# Fitting an antibody to a nonpolar patch on glutathione S-transferase PARB

How does an antibody grip a surface whose side chains offer few hydrogen bonds? This site on the GST N-terminal domain of glutathione S-transferase PARB, from Nicotiana tabacum, is made mostly of methionine, proline, phenylalanine, alanine and isoleucine. A binder has to match their shapes across helices, a strand and loops, while accommodating the polar backbone between them.

Target sequence: MAIKVHGSPMSTATMRVAACLIEKELDFEFVPVDMASGEHKKHPYLSLNPFGQVPAFEDGDLKLFESRAITQYIAHVYADNG

Starting antibody Fv: VH: QVQLQESGPGLVKPSETLSLTCTVSGFSISDHNAHWVRQAPGKGLEWLGVIYSDGNTRYNTPFTSRLTISVDTSKNQFSLKLSSVTAADTAVYYCARFTQTDFDHWGQGTLVTVSS VL: EIVLTQSPDFQSVTPKEKVTITCRASQSVANLLHWYQQKPDQSPKLLIKHVKILESGIPSRFSGSGSGTDFTLTINSLEAEDAATYYCQQSLRSPWTFGQGTKLEIK

Co-folded model of the target and the binder:
Amino acid sequence: MAIKVHGSPMSTATMRVAACLIEKELDFEFVPVDMASGEHKKHPYLSLNPFGQVPAFEDGDLKLFESRAITQYIAHVYADNG
Amino acid sequence: QVQLQESGPGLVKPSETLSLTCTVSGFSISDHNAHWVRQAPGKGLEWLGVIYSDGNTRYNTPFTSRLTISVDTSKNQFSLKLSSVTAADTAVYYCARFTQTDFDHWGQGTLVTVSS
Amino acid sequence: EIVLTQSPDFQSVTPKEKVTITCRASQSVANLLHWYQQKPDQSPKLLIKHVKILESGIPSRFSGSGSGTDFTLTINSLEAEDAATYYCQQSLRSPWTFGQGTKLEIK
């Protein structure tokens, strides 16, 4: 599976992306980001989301961040799913 | 050493408010949250809710009108209030530390019986 | 709400046997599926997180597998101390939910 969601289940923005993937019946890996230790504010995480926020998203080699951009990508690219 | 300890009255009358405290040590409540989970006798586990360090709350749907979770950072304490209790609220109440995705430390639990 | 359904509800088991407990989710929970052990009059104890990662101090006879909606907890060579109730739990989508539990007793 090439889709990964980096974030936290306590994050509303992360949950929005996860919900979109589930509605599209897309398999994905959830990659937890340790918000307590500040992982999201450091490299290497900053290479995925340079604003130091969750979520970040991968689809193969494609990397995206910002939950609205991610959900729009999913809706467009996977329009034929679910 | 991470520890959580529930405390409060073990007996509550119907229609009154159940009130519990979770005292924590070994971690910062600004970095981790304690959640409340309960278990009715002979039954499974039921997540109740959490309070974030910014004061926002998230409650399980059946409890949104009756549940209040609060935090007192000066005492390292989380509190739970459940109003208008009935016998169905009789349970062992746990506080548990949520890590990134799971509950890695649990309190010992405190039994609350709702009875006349 | 995501419902987790475990199977079986109860099993009488013999030491040294392999035991398998399943957990089925009503919709995908991705890899945010965790297993807890609860002995009588004790609090739950985290065994396995993220489907298959053993928590520190948990014996290697415990393992987990699965993805998405179908998950399995396996005890490869049961010991008497493993008699307990086992719960799966998902943390992908609020409200977080637990399976109904699987009670293992020693024959």

HC and LC mark the binder's heavy and light chains, and residues with neither label belong to the target. Numbering is sequential along each chain shown. Every structure and every effect on binding described here is computed, not measured. Each design is made from the running best, initially the starting antibody, and compared with it.

## Around target Phe30 and Pro9

LC Leu32 rests against target Phe30. What follows from swapping leucine 32 to aspartate?

Prediction: The design comes out far behind, and the antibody can no longer be placed reliably on the target. A charge beside a phenyl ring probably gives up its water with little in return.

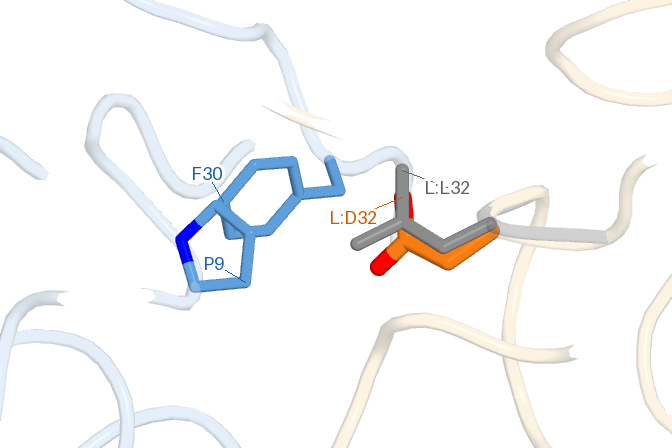
LC leucine 32 to aspartate, overlaid on the earlier pose, with the old side chain gray, the new one orange, and target Pro9 and Phe30 blue. In every panel, a dashed line is a polar contact in that particular model; the text goes by what most predictions agree on, which may be fewer bonds.

What if LC leucine 32 to lysine, beside Phe30, is paired with LC leucine 92 to tyrosine, where the leucine touches target Ile22 and Phe28?

Prediction: The pair is predicted to destabilize the complex severely, leaving its arrangement uncertain. The new charge, the larger ring or both could be responsible.

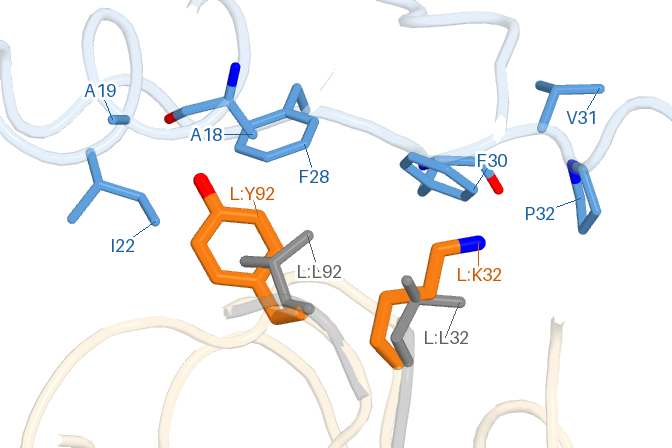
LC leucine 32 to lysine and leucine 92 to tyrosine, overlaid on the earlier pose near target Ile22, Phe28 and Phe30.

LC Ser91 only grazes target Pro9. How does serine 91 to methionine fare?

Prediction: It is predicted to bind far worse, with no dependable binding geometry. The serine's light contact may conceal a space too tight for a long side chain.

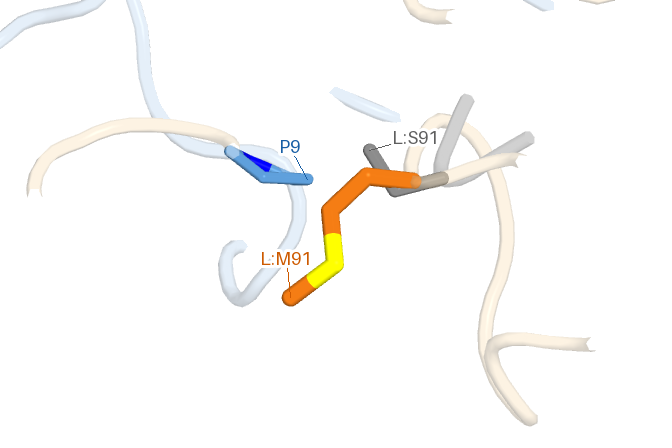
LC serine 91 to methionine beside target Pro9.

HC Thr101 lies against target Pro9 and Pro32. What does threonine 101 to isoleucine do?

Prediction: The design falls far behind, and its contacts cannot be assigned. Both residues branch near the backbone, so the extra bulk or the missing hydroxyl may be what matters.

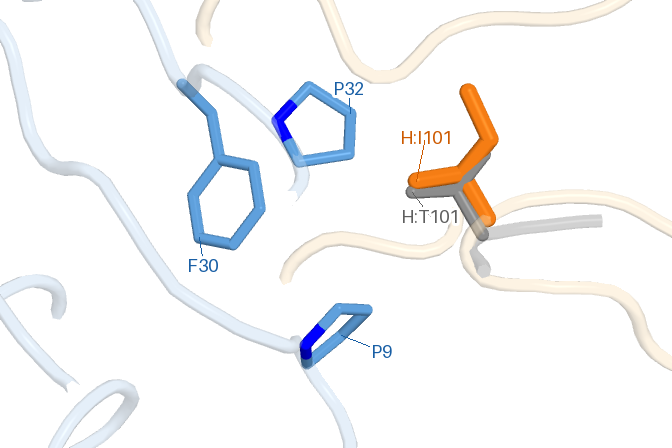
HC threonine 101 to isoleucine among target Pro9, Phe30 and Pro32.

LC Trp96 covers Pro9 and Met10 in a target loop. What is the effect of tryptophan 96 to isoleucine?

Prediction: The antibody is predicted to bind worse. The isoleucine makes no lasting target contact, HC His35 and HC Val50 leave Met10, and HC Tyr52 loses its hydrogen bond to the Met10 backbone, although LC Leu92 gains Met15. In this design, the large ring seems to help seat its neighbours around the loop.

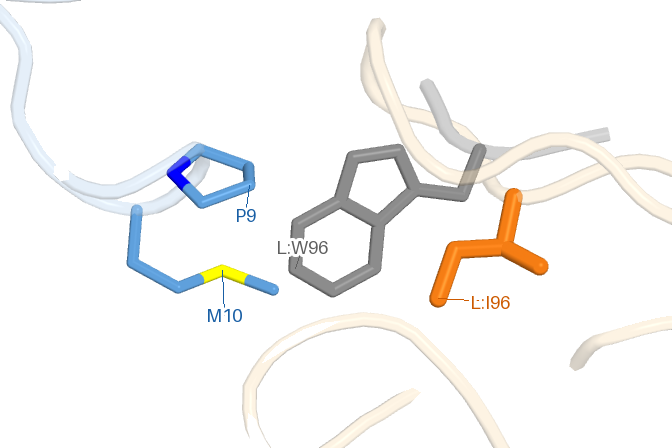
LC tryptophan 96 to isoleucine beside target Pro9 and Met10.

## Along the target from Phe28 to Pro32

LC Ala30 sets its methyl group against target Phe28. How does the complex respond to alanine 30 to arginine?

Prediction: The swap is predicted to destabilize it greatly, and no trustworthy arrangement emerges. A long, charged side chain probably cannot fit where a methyl sits.

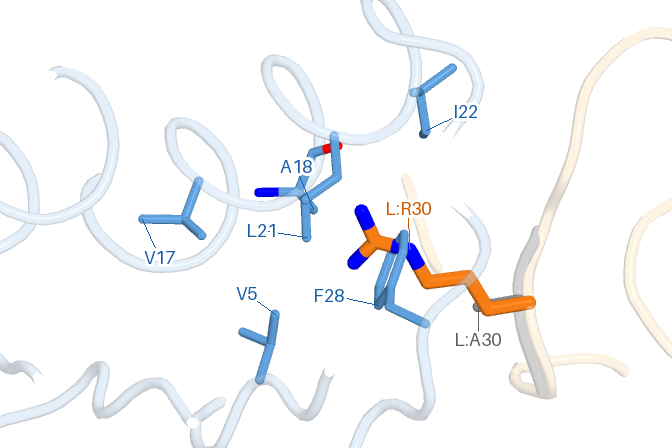
LC alanine 30 to arginine, overlaid on the earlier pose near target Leu21, Ile22 and Phe28.

HC Thr101 meets Pro9 and Pro32, while LC Leu92 meets Ile22 and Phe28. What comes of combining HC threonine 101 to aspartate with LC leucine 92 to methionine?

Prediction: The combination comes out far behind, without a clear placement on the target. A carboxylate against proline rings is a plausible cost, but the methionine's share cannot be separated from it.

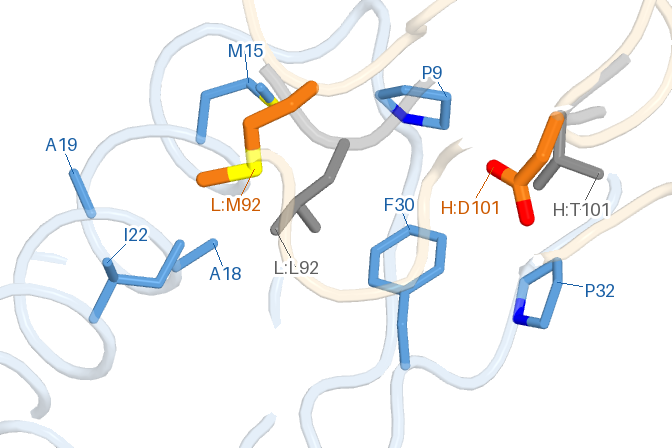
HC threonine 101 to aspartate and LC leucine 92 to methionine, with target Pro9, Met15, Ile22 and Pro32.

HC His35 touches Met10, and LC Asn31 lies against Phe30 and hydrogen-bonds to its backbone. What happens with HC histidine 35 to aspartate plus LC asparagine 31 to arginine?

Prediction: This design is predicted to bind far worse, and its geometry is unresolved. Arginine may be too long to keep the backbone bond, and aspartate may be poorly suited to a nonpolar neighbour.

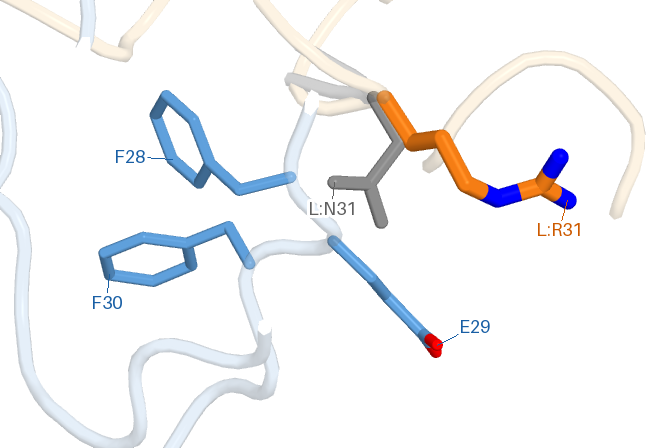
LC asparagine 31 to arginine, overlaid on the earlier pose beside target Phe28, Glu29 and Phe30.

## The target's Met10 loop and adjoining helix

HC Arg58 hydrogen-bonds to the backbone of target Pro9 and Met10. Where does arginine 58 to isoleucine leave the design?

Prediction: It comes out about level, and the arginine stays. Isoleucine has no persistent target contact, which suggests that these hydrogen bonds add little overall, perhaps because water can replace them.

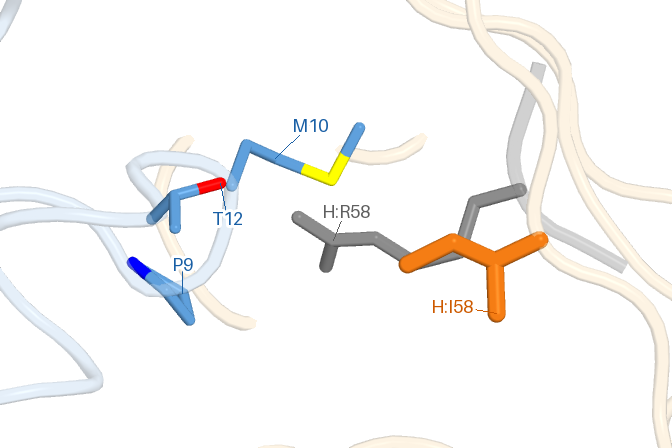
HC arginine 58 to isoleucine near target Pro9, Met10 and Thr12.

LC Arg93 just brushes Met15 and Ala19 on a target helix. What does arginine 93 to tryptophan bring?

Prediction: The swap is predicted to stabilize the complex, and this design becomes the running best. Tryptophan spreads over Met15, Ala18, Ala19 and Ile22, likely burying a nonpolar face that arginine covers poorly. LC Asn31 adds contact with Glu29, and LC Leu92 with Met15 and Phe30. Meanwhile HC Asp31 leaves Ala36, and HC His35 and HC Val50 leave Met10.

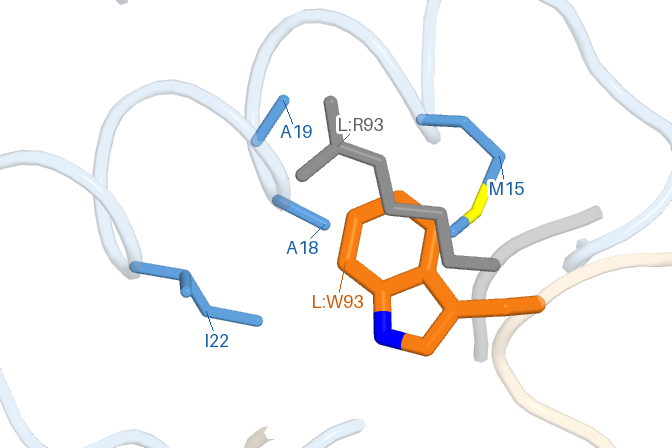
LC arginine 93 to tryptophan with target Met15, Ala18, Ala19 and Ile22.

LC Leu92 now sits against target Met15 and Phe30. How does leucine 92 to tyrosine do as a single swap?

Prediction: It lands far behind the running best, with no reliable fit. Tyrosine is therefore costly even without the lysine that accompanies it earlier, probably because its rigid ring crowds the space between helix and strand.

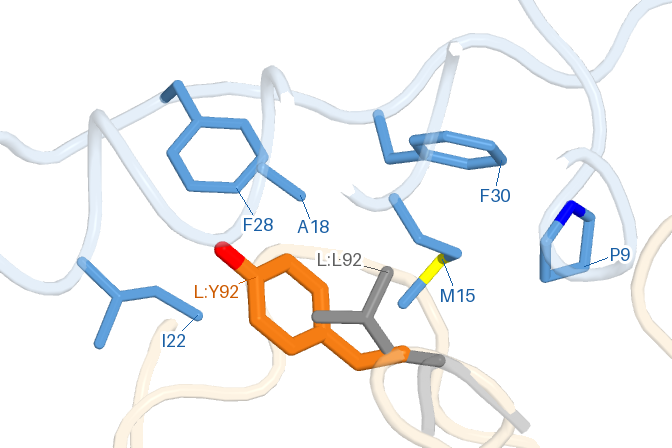
LC leucine 92 to tyrosine among target Met15, Ile22, Phe28 and Phe30.

HC Tyr52 leans on target Met10. What results from tyrosine 52 to glutamine?

Prediction: The design is predicted to bind better and takes over as the running best, keeping LC Trp93. Glutamine touches Met10 too, so the contacts do not explain the gain.

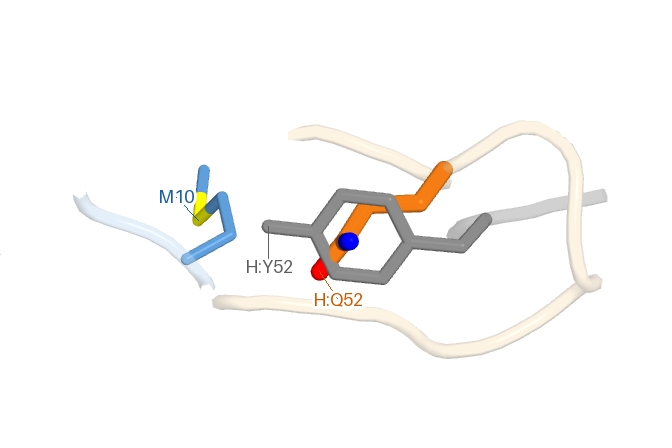
HC tyrosine 52 to glutamine beside target Met10.

LC Gln27 skims Ile22, and LC Leu92 contacts Met15 and Phe30. What if glutamine 27 to tryptophan accompanies leucine 92 to tyrosine?

Prediction: Together they are predicted to destabilize the complex sharply, leaving no credible placement. The tyrosine alone causes a large setback, so little can be concluded about the tryptophan.

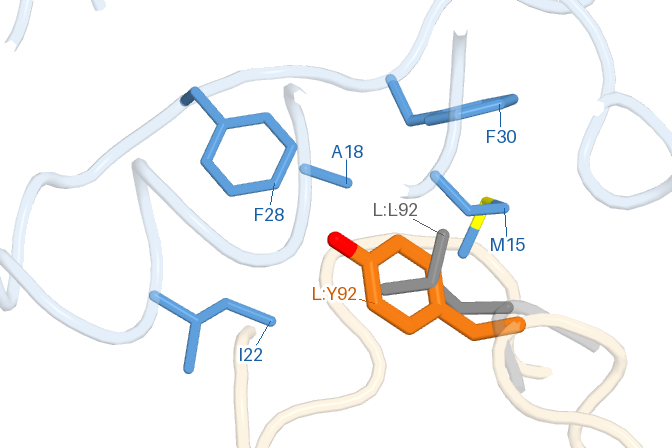
LC leucine 92 to tyrosine with target Met15, Ala18, Ile22, Phe28 and Phe30.

## The antibody's CDR1 and CDR3 loops

LC Ala30 still touches target Phe28. How does alanine 30 to methionine compare?

Prediction: It is predicted to bind far worse, and the interface becomes indeterminate. Since neutral methionine and charged arginine both fare badly, size is the likelier problem.

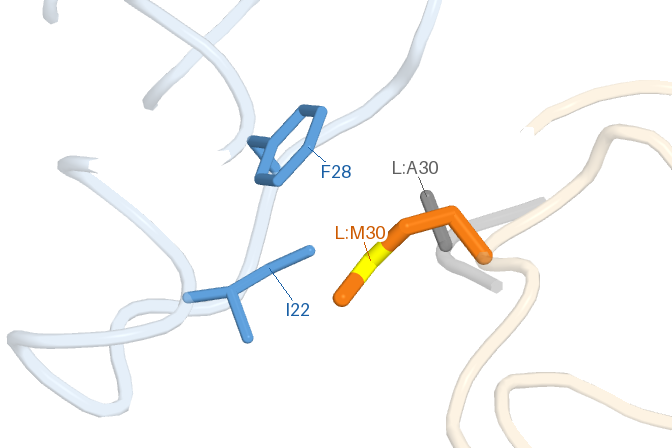
LC alanine 30 to methionine near target Ile22 and Phe28.

HC Ser30 makes only glancing contact with target Ala36. What changes with serine 30 to isoleucine?

Prediction: The design comes out roughly even, and the swap is not kept. Isoleucine also hardly reaches Ala36, so this position probably lies too far out to matter much.

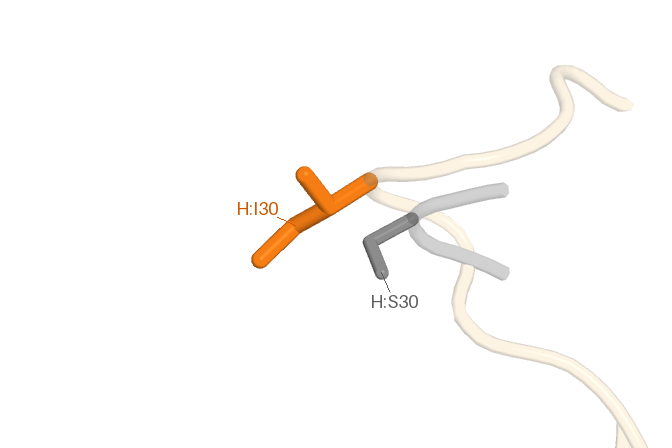
HC serine 30 to isoleucine, with no target residue close enough to be drawn.

LC Asn31 contacts Glu29 and Phe30 and hydrogen-bonds to the Phe30 backbone. What does asparagine 31 to methionine do?

Prediction: The design drops far behind, with no well-defined complex. Methionine lacks the amide, and the likely cost is a backbone group on the target strand left without its partner.

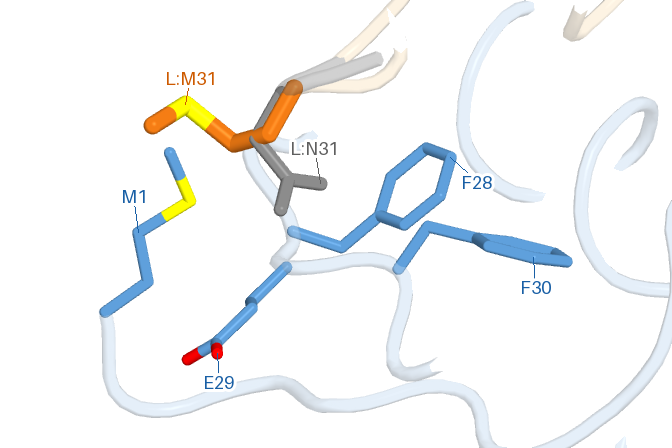
LC asparagine 31 to methionine near target Phe28, Glu29 and Phe30.

In the running best, HC Phe98 has no consistent target contact and LC Trp96 touches Met10. What is the effect of HC phenylalanine 98 to glutamate together with LC tryptophan 96 to valine?

Prediction: The pair comes out ahead, and both swaps enter the running best. Neither new side chain holds a contact with the target. HC Ser53 gains Ala36, while HC Gln100 gives up Asp34, including a hydrogen bond, for Pro32. Removing two large rings may let the loops settle differently. Neither swap can be credited alone, and the earlier setback with isoleucine at LC 96 suggests that the surrounding residues matter.

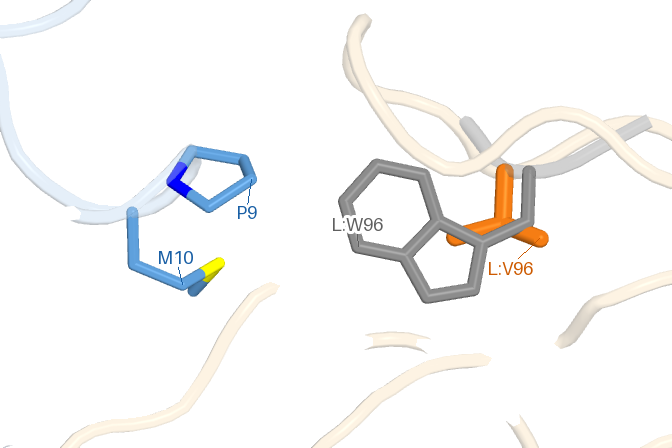
LC tryptophan 96 to valine near target Pro9 and Met10.

LC Leu32 remains against target Phe30. How does leucine 32 to asparagine fare?

Prediction: It is predicted to bind worse, so leucine stays. Asparagine scarcely reaches Phe30, LC Asn31 loses its packing there and LC Ser28 loses Ile22, although LC Trp93 picks up Ala18. Taken with the charged variants, this suggests that Phe30 needs a nonpolar partner at LC 32.

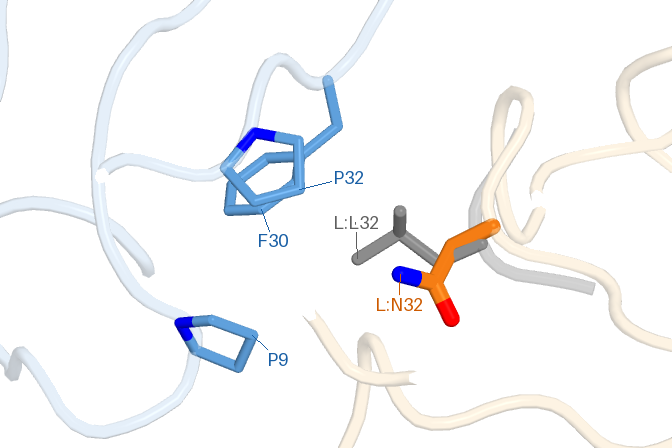
LC leucine 32 to asparagine with target Pro9, Phe30 and Pro32.

## The whole interface

The best design overall carries LC arginine 93 to tryptophan, HC tyrosine 52 to glutamine, HC phenylalanine 98 to glutamate and LC tryptophan 96 to valine. It is predicted to bind far better than the start, and its interface is modelled with confidence.

Final antibody Fv: VH: QVQLQESGPGLVKPSETLSLTCTVSGFSISDHNAHWVRQAPGKGLEWLGVIQSDGNTRYNTPFTSRLTISVDTSKNQFSLKLSSVTAADTAVYYCARETQTDFDHWGQGTLVTVSS VL: EIVLTQSPDFQSVTPKEKVTITCRASQSVANLLHWYQQKPDQSPKLLIKHVKILESGIPSRFSGSGSGTDFTLTINSLEAEDAATYYCQQSLWSPVTFGQGTKLEIK

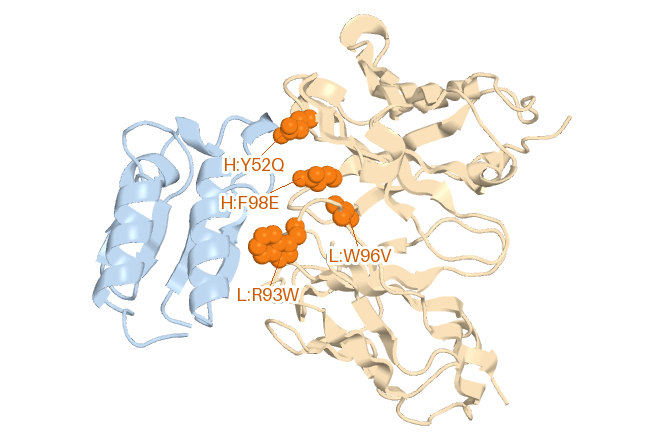
The whole final complex, with the target pale blue, the binder pale orange and the side chains that differ from the start as orange spheres.

The predictions favor a light chain that closely fits the target's helix and strand. That means a broad aromatic ring at LC 93 over Met15, Ala19 and Ile22, leucines at LC 32 and LC 92 around Phe30, a small residue at LC 30 against Phe28, and asparagine at LC 31 to bond with the Phe30 backbone. LC Ser28 and LC His50 add contacts with Ile22 and Pro32, respectively.

On the heavy chain, they favor threonine at HC 101 against Pro9 and Pro32, and glutamine over tyrosine at HC 52 beside Met10. HC Glu98 and LC Val96 are supported only as a pair, while HC 30 and HC 58 tolerate isoleucine without benefit.

The predictions argue against polar or charged residues at LC 32, long side chains at LC 30, LC 31 and LC 91, tyrosine at LC 92 and isoleucine at HC 101. Even on this nonpolar site, added hydrophobic bulk appears to help only where it has room to lie against the target.